Biochemist: The target is an archaeal peptidase S24/S26A/S26B/S26C domain-containing protein.

Target sequence: MNPQRVQISGNSMWPTFPEGTLFTLETNPKEIKEHDLVLAIHPNSSDVKIVKRIQSINGEWVFVVGDNPDPLSSDDSHNFGPIHIDNILGICTPLME

Starting minibinder: SLIEMTLDRGARRLLGSDGDESTRTLRFEEKDVDLMYILRNHDELLDEYFATPDYDYSASIVLTNNNDIGTSHIEIEVTVRRKPQ

Predicted structure:
Amino acid sequence: MNPQRVQISGNSMWPTFPEGTLFTLETNPKEIKEHDLVLAIHPNSSDVKIVKRIQSINGEWVFVVGDNPDPLSSDDSHNFGPIHIDNILGICTPLME
Amino acid sequence: SLIEMTLDRGARRLLGSDGDESTRTLRFEEKDVDLMYILRNHDELLDEYFATPDYDYSASIVLTNNNDIGTSHIEIEVTVRRKPQ
């Protein structure tokens, strides 16, 4: 019943979602699909959370990317490879202003 | 646990307030607590401490994530309102 949200800071989703953008978070989603924005655990550090966009799904493996066109602005699957679906914590939907 | 202690203290302060409506923000740092436990269990946790016969409560849960370095914290804003007599 209580709303659950994610707020991002940093530039990896710029210009689509600038710093401070709020999202509704749906945990334990029934299914995920290409282009979904997701909250996930970084595969190399379980203490690190990321908010990225699904570029592709192959079986249980998900390739996630930041929206920022500067390749140095996003630590995503270009750097660490696809992540296992178990690392996806929820789907983020932007709040309209 | 630190989660339970924070919730208990927040509840005592909110439910002890005079007035018809009170709000408090509870903050949980990733370095201190398991934030995923909060995200998975927040409704049950909040009900345990804030669901009372004399007050209604509402809450919003915001996880703030720095996508550049991956650090996070959670803020839970809880509002309690005295039920009509």
């Amino acid at each position: 019943m209580n709303p659950q949200r994610v707020q991002i800071s940093g530039n990896s989703m710029w210009p689509t979602f600038p710093e401070g953008t709020l999202f509704t978070l749906e945990t334990n989603p029934k299914e995920i699909k290409e282009h979904d924005l997701v909250l996930a655990i970084h595969p190399n550090s379980s203490d690190v959370k990321i908010v990225k966009r699904i570029q592709s799904i192959n079986g249980e493996w998900v390739f996630v990317v930041g929206d920022n066109p500067d390749p140095l602005s996003s630590d995503d699957s270009h750097n660490f490879g696809p992540i296992h679906i178990d690392n996806i914590l929820g789907i983020c939907t932007p709040l309209m202003e | 646990s630190l989660i339970e202690m924070t919730l208990d203290r927040g509840a005592r302060r909110l439910l002890g307030s005079d007035g018809d409506e009170s709000t408090r923000t509870l903050r949980f740092e990733e370095k201190d607590v398991d934030l995923m436990y909060i995200l998975r269990n927040h409704d049950e946790l909040l009900d345990e401490y804030f669901a009372t016969p004399d007050y209604d409560y509402s809450a919003s849960i915001v996880l703030t994530n720095n996508n550049d370095i991956g650090t996070s914290h959670i803020e839970i804003e809880v509002t309690v309102r005295r039920k009509p007599q």

All structures and binding effects here are computed estimates, untested by experiment.

How does N66L+S72W stack up against the starting binder?

Structural biologist: Behind it in predicted binding. In the binder's loop, Asn66 only grazes target Ser9, and Ser72 grazes target Lys49. Both replacements are hydrophobic, but the mutant has no reliable bound model to show whether either is responsible.

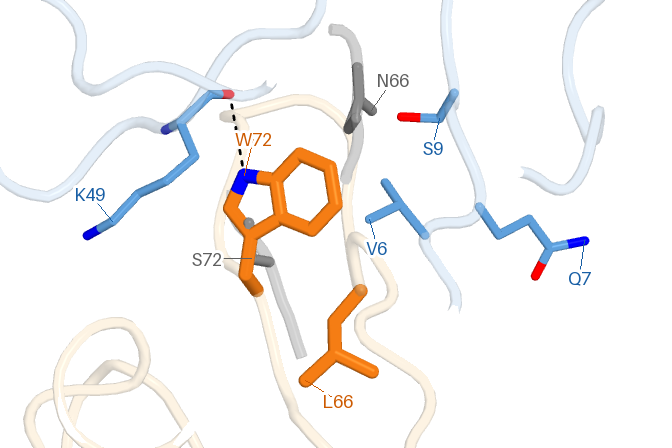
N66L and S72W near target Ser9 and Lys49, with old side chains gray, new ones orange and target residues blue. Only one of the repeated predictions is pictured each time, with dashes for its possible hydrogen bonds; the discussion ignores those that don't recur across predictions.

Biochemist: Would you call E30R+A59Y beneficial, detrimental or neutral?

Structural biologist: Detrimental, by prediction. Binder Glu30 lightly touches target Asp47 and Lys49, while binder Ala59 rests against target Asn2 and hydrogen-bonds to it through the backbone. The mutant's placement is uncertain, so charge reversal and crowding by tyrosine are only possible explanations.

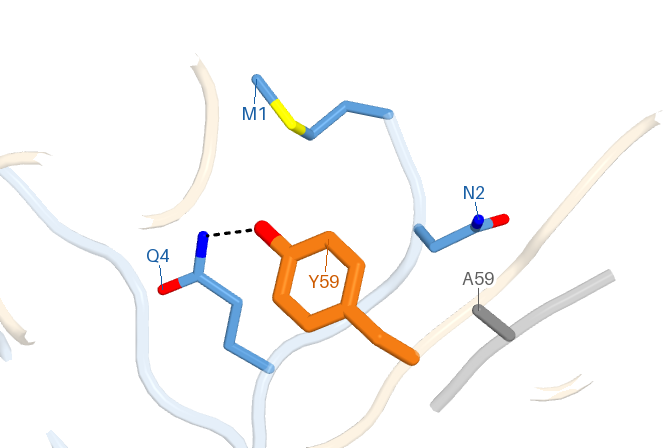
A59Y beside target Met1, Asn2 and Gln4.

Biochemist: Does L63I+N67D reduce binding?

Structural biologist: Yes, it is predicted to. Leu63, in the binder's second strand, pairs its backbone with target Arg5 and Gln7. Loop residue Asn67 hydrogen-bonds to target Ser9 and Val51. No dependable complex emerges, though aspartate could not donate asparagine's side-chain hydrogen bond to the Val51 backbone.

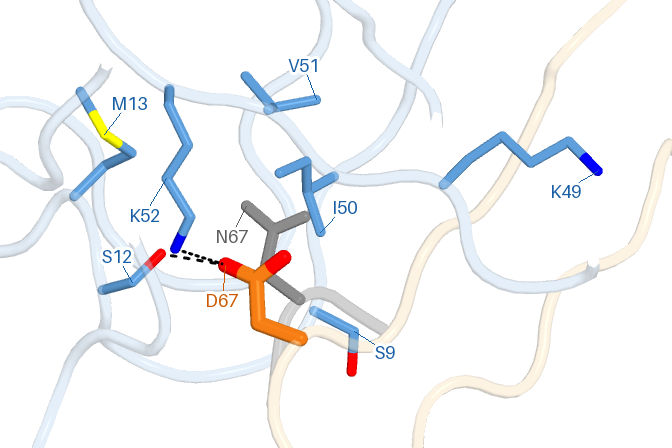
N67D with target Ser9, Ile50, Val51 and Lys52.

Biochemist: How does E30K+V62W compare with the parent, our best design so far?

Structural biologist: It falls behind in the predictions. Binder Glu30 makes little contact, and strand residue Val62 only brushes target Arg5, Gln7 and Leu22. Tryptophan offers more surface, but the mutant cannot be placed with confidence, leaving the cause open.

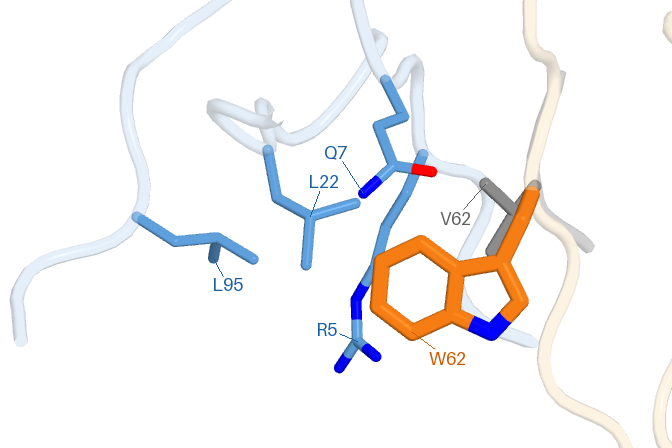
V62W laid onto the parent's pose, near target Arg5, Gln7 and Leu22.

Biochemist: Which label suits I61E+T64I+N67V?

Structural biologist: Detrimental to modeled binding. Binder Ile61 pairs with the backbone of target Pro3 and Arg5 and lies against Gln4. Binder Thr64 hydrogen-bonds to target Gln7. The new contacts are unresolved, but the replacements put charge at a packing position and remove the polar groups at binder positions 64 and 67.

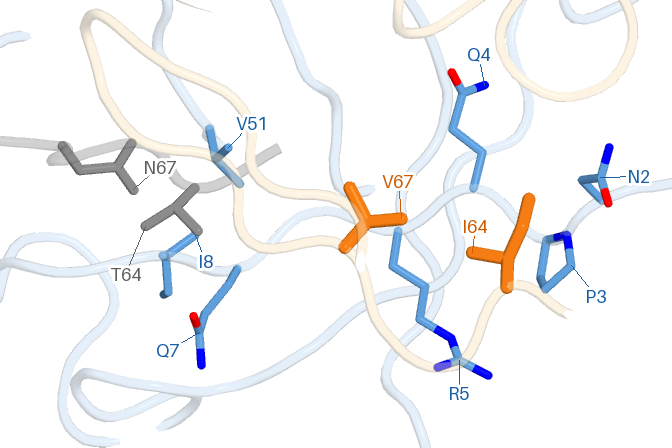
T64I and N67V laid onto the parent's pose, with target Gln7 and Val51.

Biochemist: Does A59L+I69L+G70Y weaken binding?

Structural biologist: Yes, according to the prediction. Binder Ala59 contacts target Asn2, Ile69 skims target Val48, and Gly70 bonds backbone to backbone with target Lys49. Larger residues may fit poorly at binder positions 59 and 70, although there is no trustworthy mutant complex to check.

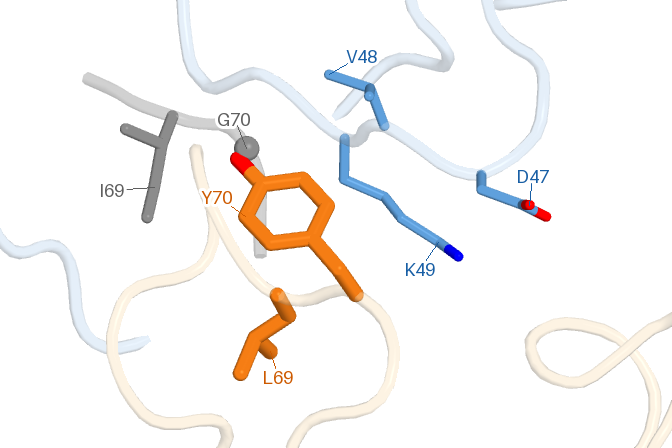
I69L and G70Y laid onto the parent's pose, beside target Asp47, Val48 and Lys49.

Biochemist: Where does L39N+N65M stand against the parent?

Structural biologist: Behind it, as computed. Leu39, on the binder's second helix, leans on target Gln4. Binder Asn65 pairs with target Gln7 and Ser9, and its side chain hydrogen-bonds to the backbone of target Lys49. Methionine lacks that amide, which may matter, but the mutant's bound arrangement is unclear.

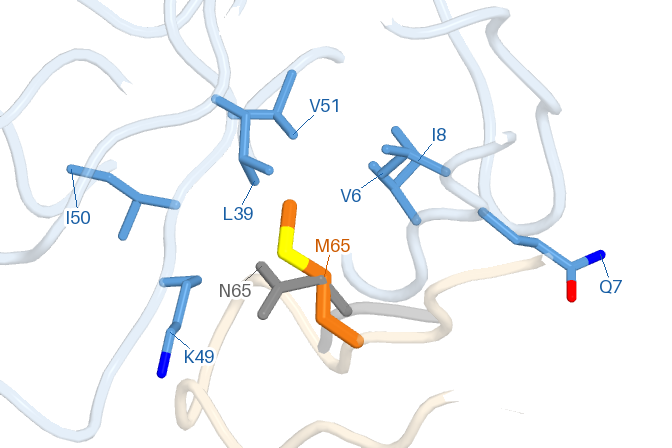
N65M among target Gln7, Ile8, Lys49 and Ile50.

Biochemist: Is Y57F+I61V+L63R beneficial, detrimental or neutral?

Structural biologist: The prediction is detrimental. All three lie on the binder's second strand, where Tyr57 hardly reaches target Asn2, and Ile61 and Leu63 pair with the target backbone. Arginine might be awkward near target Val6 and Leu39, but no convincing pose is available to confirm it.

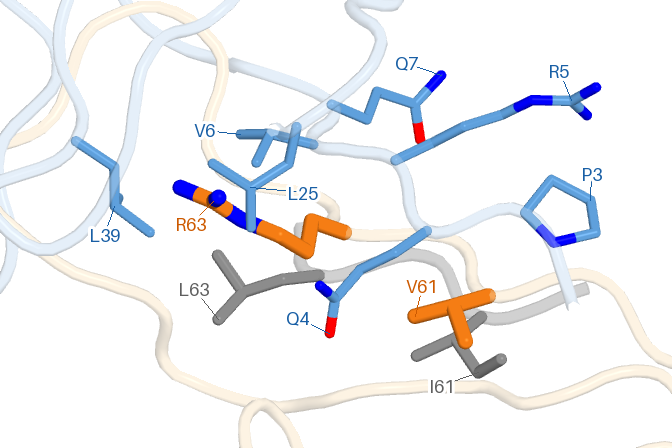
I61V and L63R laid onto the parent's pose, with target Gln4, Val6 and Leu39.

Biochemist: Does G70D reduce binding?

Structural biologist: Yes, predicted binding drops, so the starting design remains the parent. Binder Gly70 bonds to the backbone of target Lys49, whereas aspartate's contacts cannot be assigned. Glycine adopts backbone angles that other residues find difficult, and this loop may need that freedom.

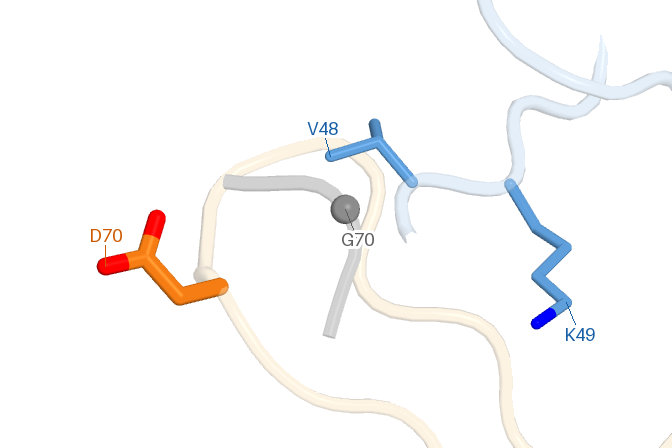
G70D laid onto the parent's pose, beside target Val48 and Lys49.

Biochemist: How does T64F+N67E+I69P stack up?

Structural biologist: Far ahead in predicted binding, and it becomes the parent. Binder Phe64 gives up threonine's hydrogen bond but still lies against target Gln7. Glu67 trades asparagine's bonds to target Ser9 and Val51 for packing against Ile50 and a salt bridge with Lys52. Pro69 settles onto target Val48 and may stiffen the loop.

Binder Asn65 also gains a bond to target Ser9, while binder Asp68 leaves target Gly10 and Asn11. No single replacement can take the credit.

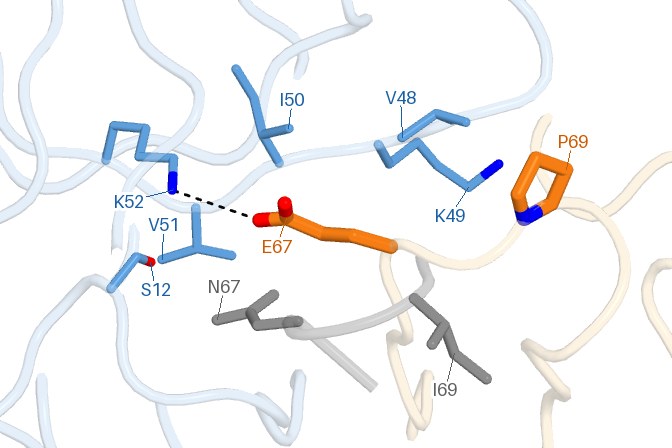
N67E and I69P, with the old binder laid onto the new pose, near target Val48, Ile50 and Lys52.

Biochemist: What label would you give E67Y?

Structural biologist: Strongly detrimental in the model. Binder Tyr67 keeps contact with target Ile50, touches Ser9 and Gly10, and hydrogen-bonds to Ser12, but loses the Lys52 salt bridge. Binder Asn66 gains a bond to target Ser9 too. The large ring may suit this loop poorly, though the contacts alone don't explain the drop.

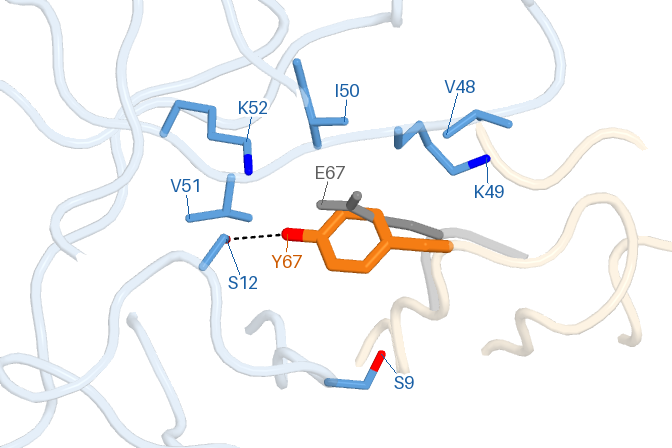
E67Y with target Ser9, Ser12, Ile50 and Lys52.

Biochemist: Does M36A reduce binding?

Structural biologist: No, it is predicted to increase it, and this mutant is the new parent. On the binder's second helix, Met36 contacts target Lys49 and Leu89, while alanine keeps only Leu89. Target Asp47 gains packing from binder Glu30 and a backbone bond with binder Gly70. The smaller side chain plausibly lets the neighboring loops sit closer.

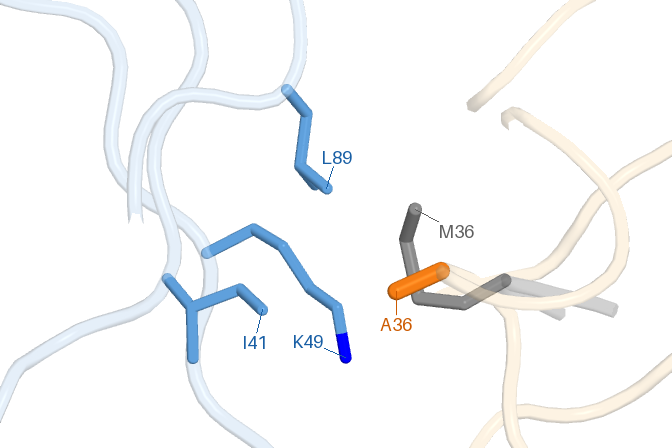
M36A near target Ile41, Lys49 and Leu89.

Biochemist: How does E30K+D43Q+L63M fare against that parent?

Structural biologist: Far behind, by prediction. Binder Lys30 forms a salt bridge with target Asp47, replacing glutamate's bridge to Lys49. On the helix, Gln43 loses aspartate's hydrogen bond to target Asn2. Met63 keeps the strand pairing but shifts from target Val6 and Leu39 to Lys49.

Binder Glu67 also loses target Ile50 and Lys52, and binder Gly70 loses target Asp47. The new salt bridge apparently cannot offset such widespread losses.

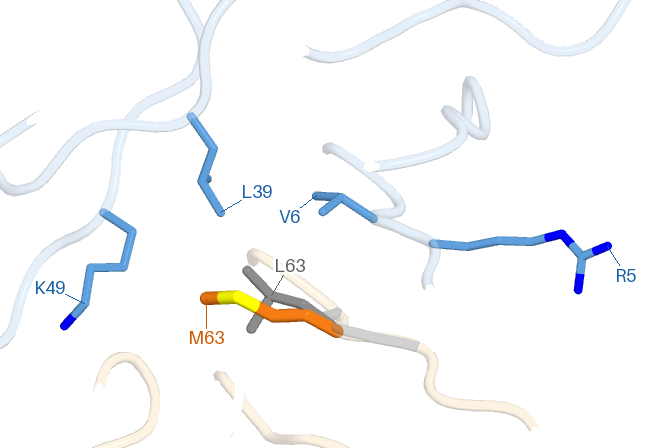
L63M with target Arg5, Val6, Leu39 and Lys49.

Biochemist: Is A36Q+D43H+P69Y beneficial, detrimental or neutral?

Structural biologist: Detrimental to computed binding. Binder Gln36 reaches target Ile41 and the Ser46 backbone instead of Leu89. However, His43 loses the hydrogen bond to target Asn2, and Tyr69 finds no lasting replacement for proline's contact with target Val48. Packing against target Asn2, Gln4 and Asp47 is lost elsewhere, so the cost may be shared.

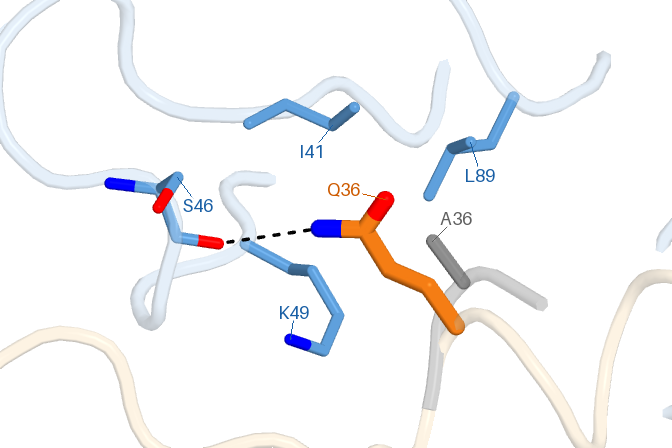
A36Q beside target Ile41, Ser46 and Leu89.

Biochemist: Does E30W+L46M weaken binding?

Structural biologist: Yes, the predicted loss is large. Binder Glu30 sits against target Asp47 and forms a salt bridge with Lys49, whereas helix residue Leu46 scarcely meets target Asn2. Losing the charge pair is a reasonable suspect, but the mutant has no credible bound structure and neither replacement is examined alone.

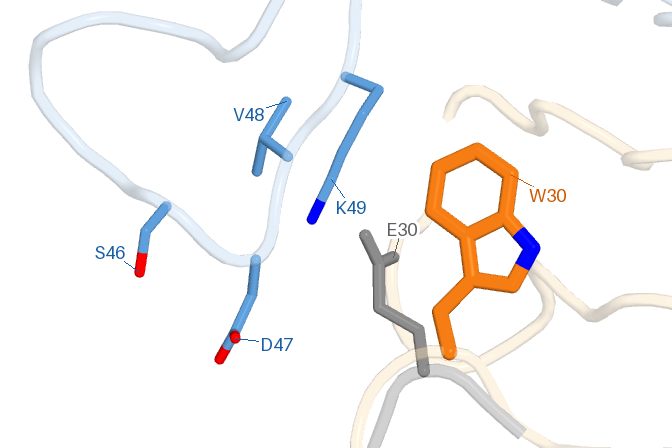
E30W near target Ser46, Asp47 and Lys49.

Biochemist: How does H42A+E67H compare with the parent?

Structural biologist: Ahead in predicted binding, and both replacements are kept. On the binder's helix, Ala42 gives up histidine's hydrogen bond and packing with target Gln4. The backbone of binder Leu39 now bonds to Gln4, and binder Ala36 reaches target Ile41, suggesting a closer fit. Binder His67 exchanges target Ile50 and Lys52 for a backbone bond to Ser9, so that salt bridge seems dispensable in this combination.

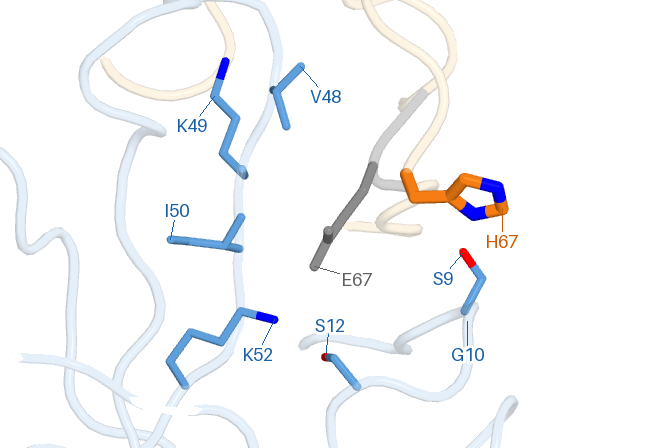
E67H with target Ser9, Ile50 and Lys52.

Biochemist: Which design comes out best overall?

Structural biologist: The one carrying M36A+H42A+T64F+N67H+I69P relative to the start. It is predicted to bind far better, with a confidently modeled interface.

Its sequence: SLIEMTLDRGARRLLGSDGDESTRTLRFEEKDVDLAYILRNADELLDEYFATPDYDYSASIVLFNNHDPGTSHIEIEVTVRRKPQ

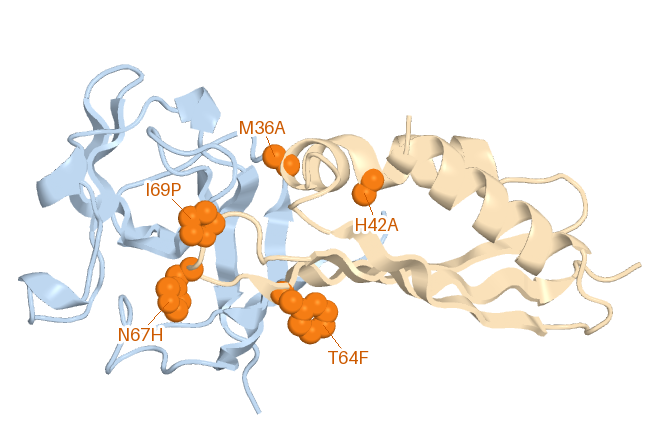
The final complex, with the target pale blue, the binder pale orange and side chains that differ from the start as orange spheres.

Biochemist: So what does this target want from a binder?

Structural biologist: The predictions favor a strand that pairs through binder Ile61, Leu63 and Asn65 with the target backbone from Pro3 to Ser9. Leucine at 63 covers hydrophobic target Val6 and Leu39, the amide at 65 reaches the backbone of target Lys49, and Phe64 lies against target Gln7. In the following loop, they favor His67 by target Ser9, Pro69 against target Val48, and glycine at 70.

On the binder's helix, they favor small side chains at 36 and, less certainly, 42, with Asp43 bonding to target Asn2. An acidic residue at binder position 30 complements target Lys49.

The clearest things to avoid are tyrosine at 67, aspartate at 70 and methionine at 36, each isolated by a single replacement. Mutants that replace binder Glu30, Asp43, Ala59, Ile61 or Leu63 also lose predicted binding, though always with other changes alongside.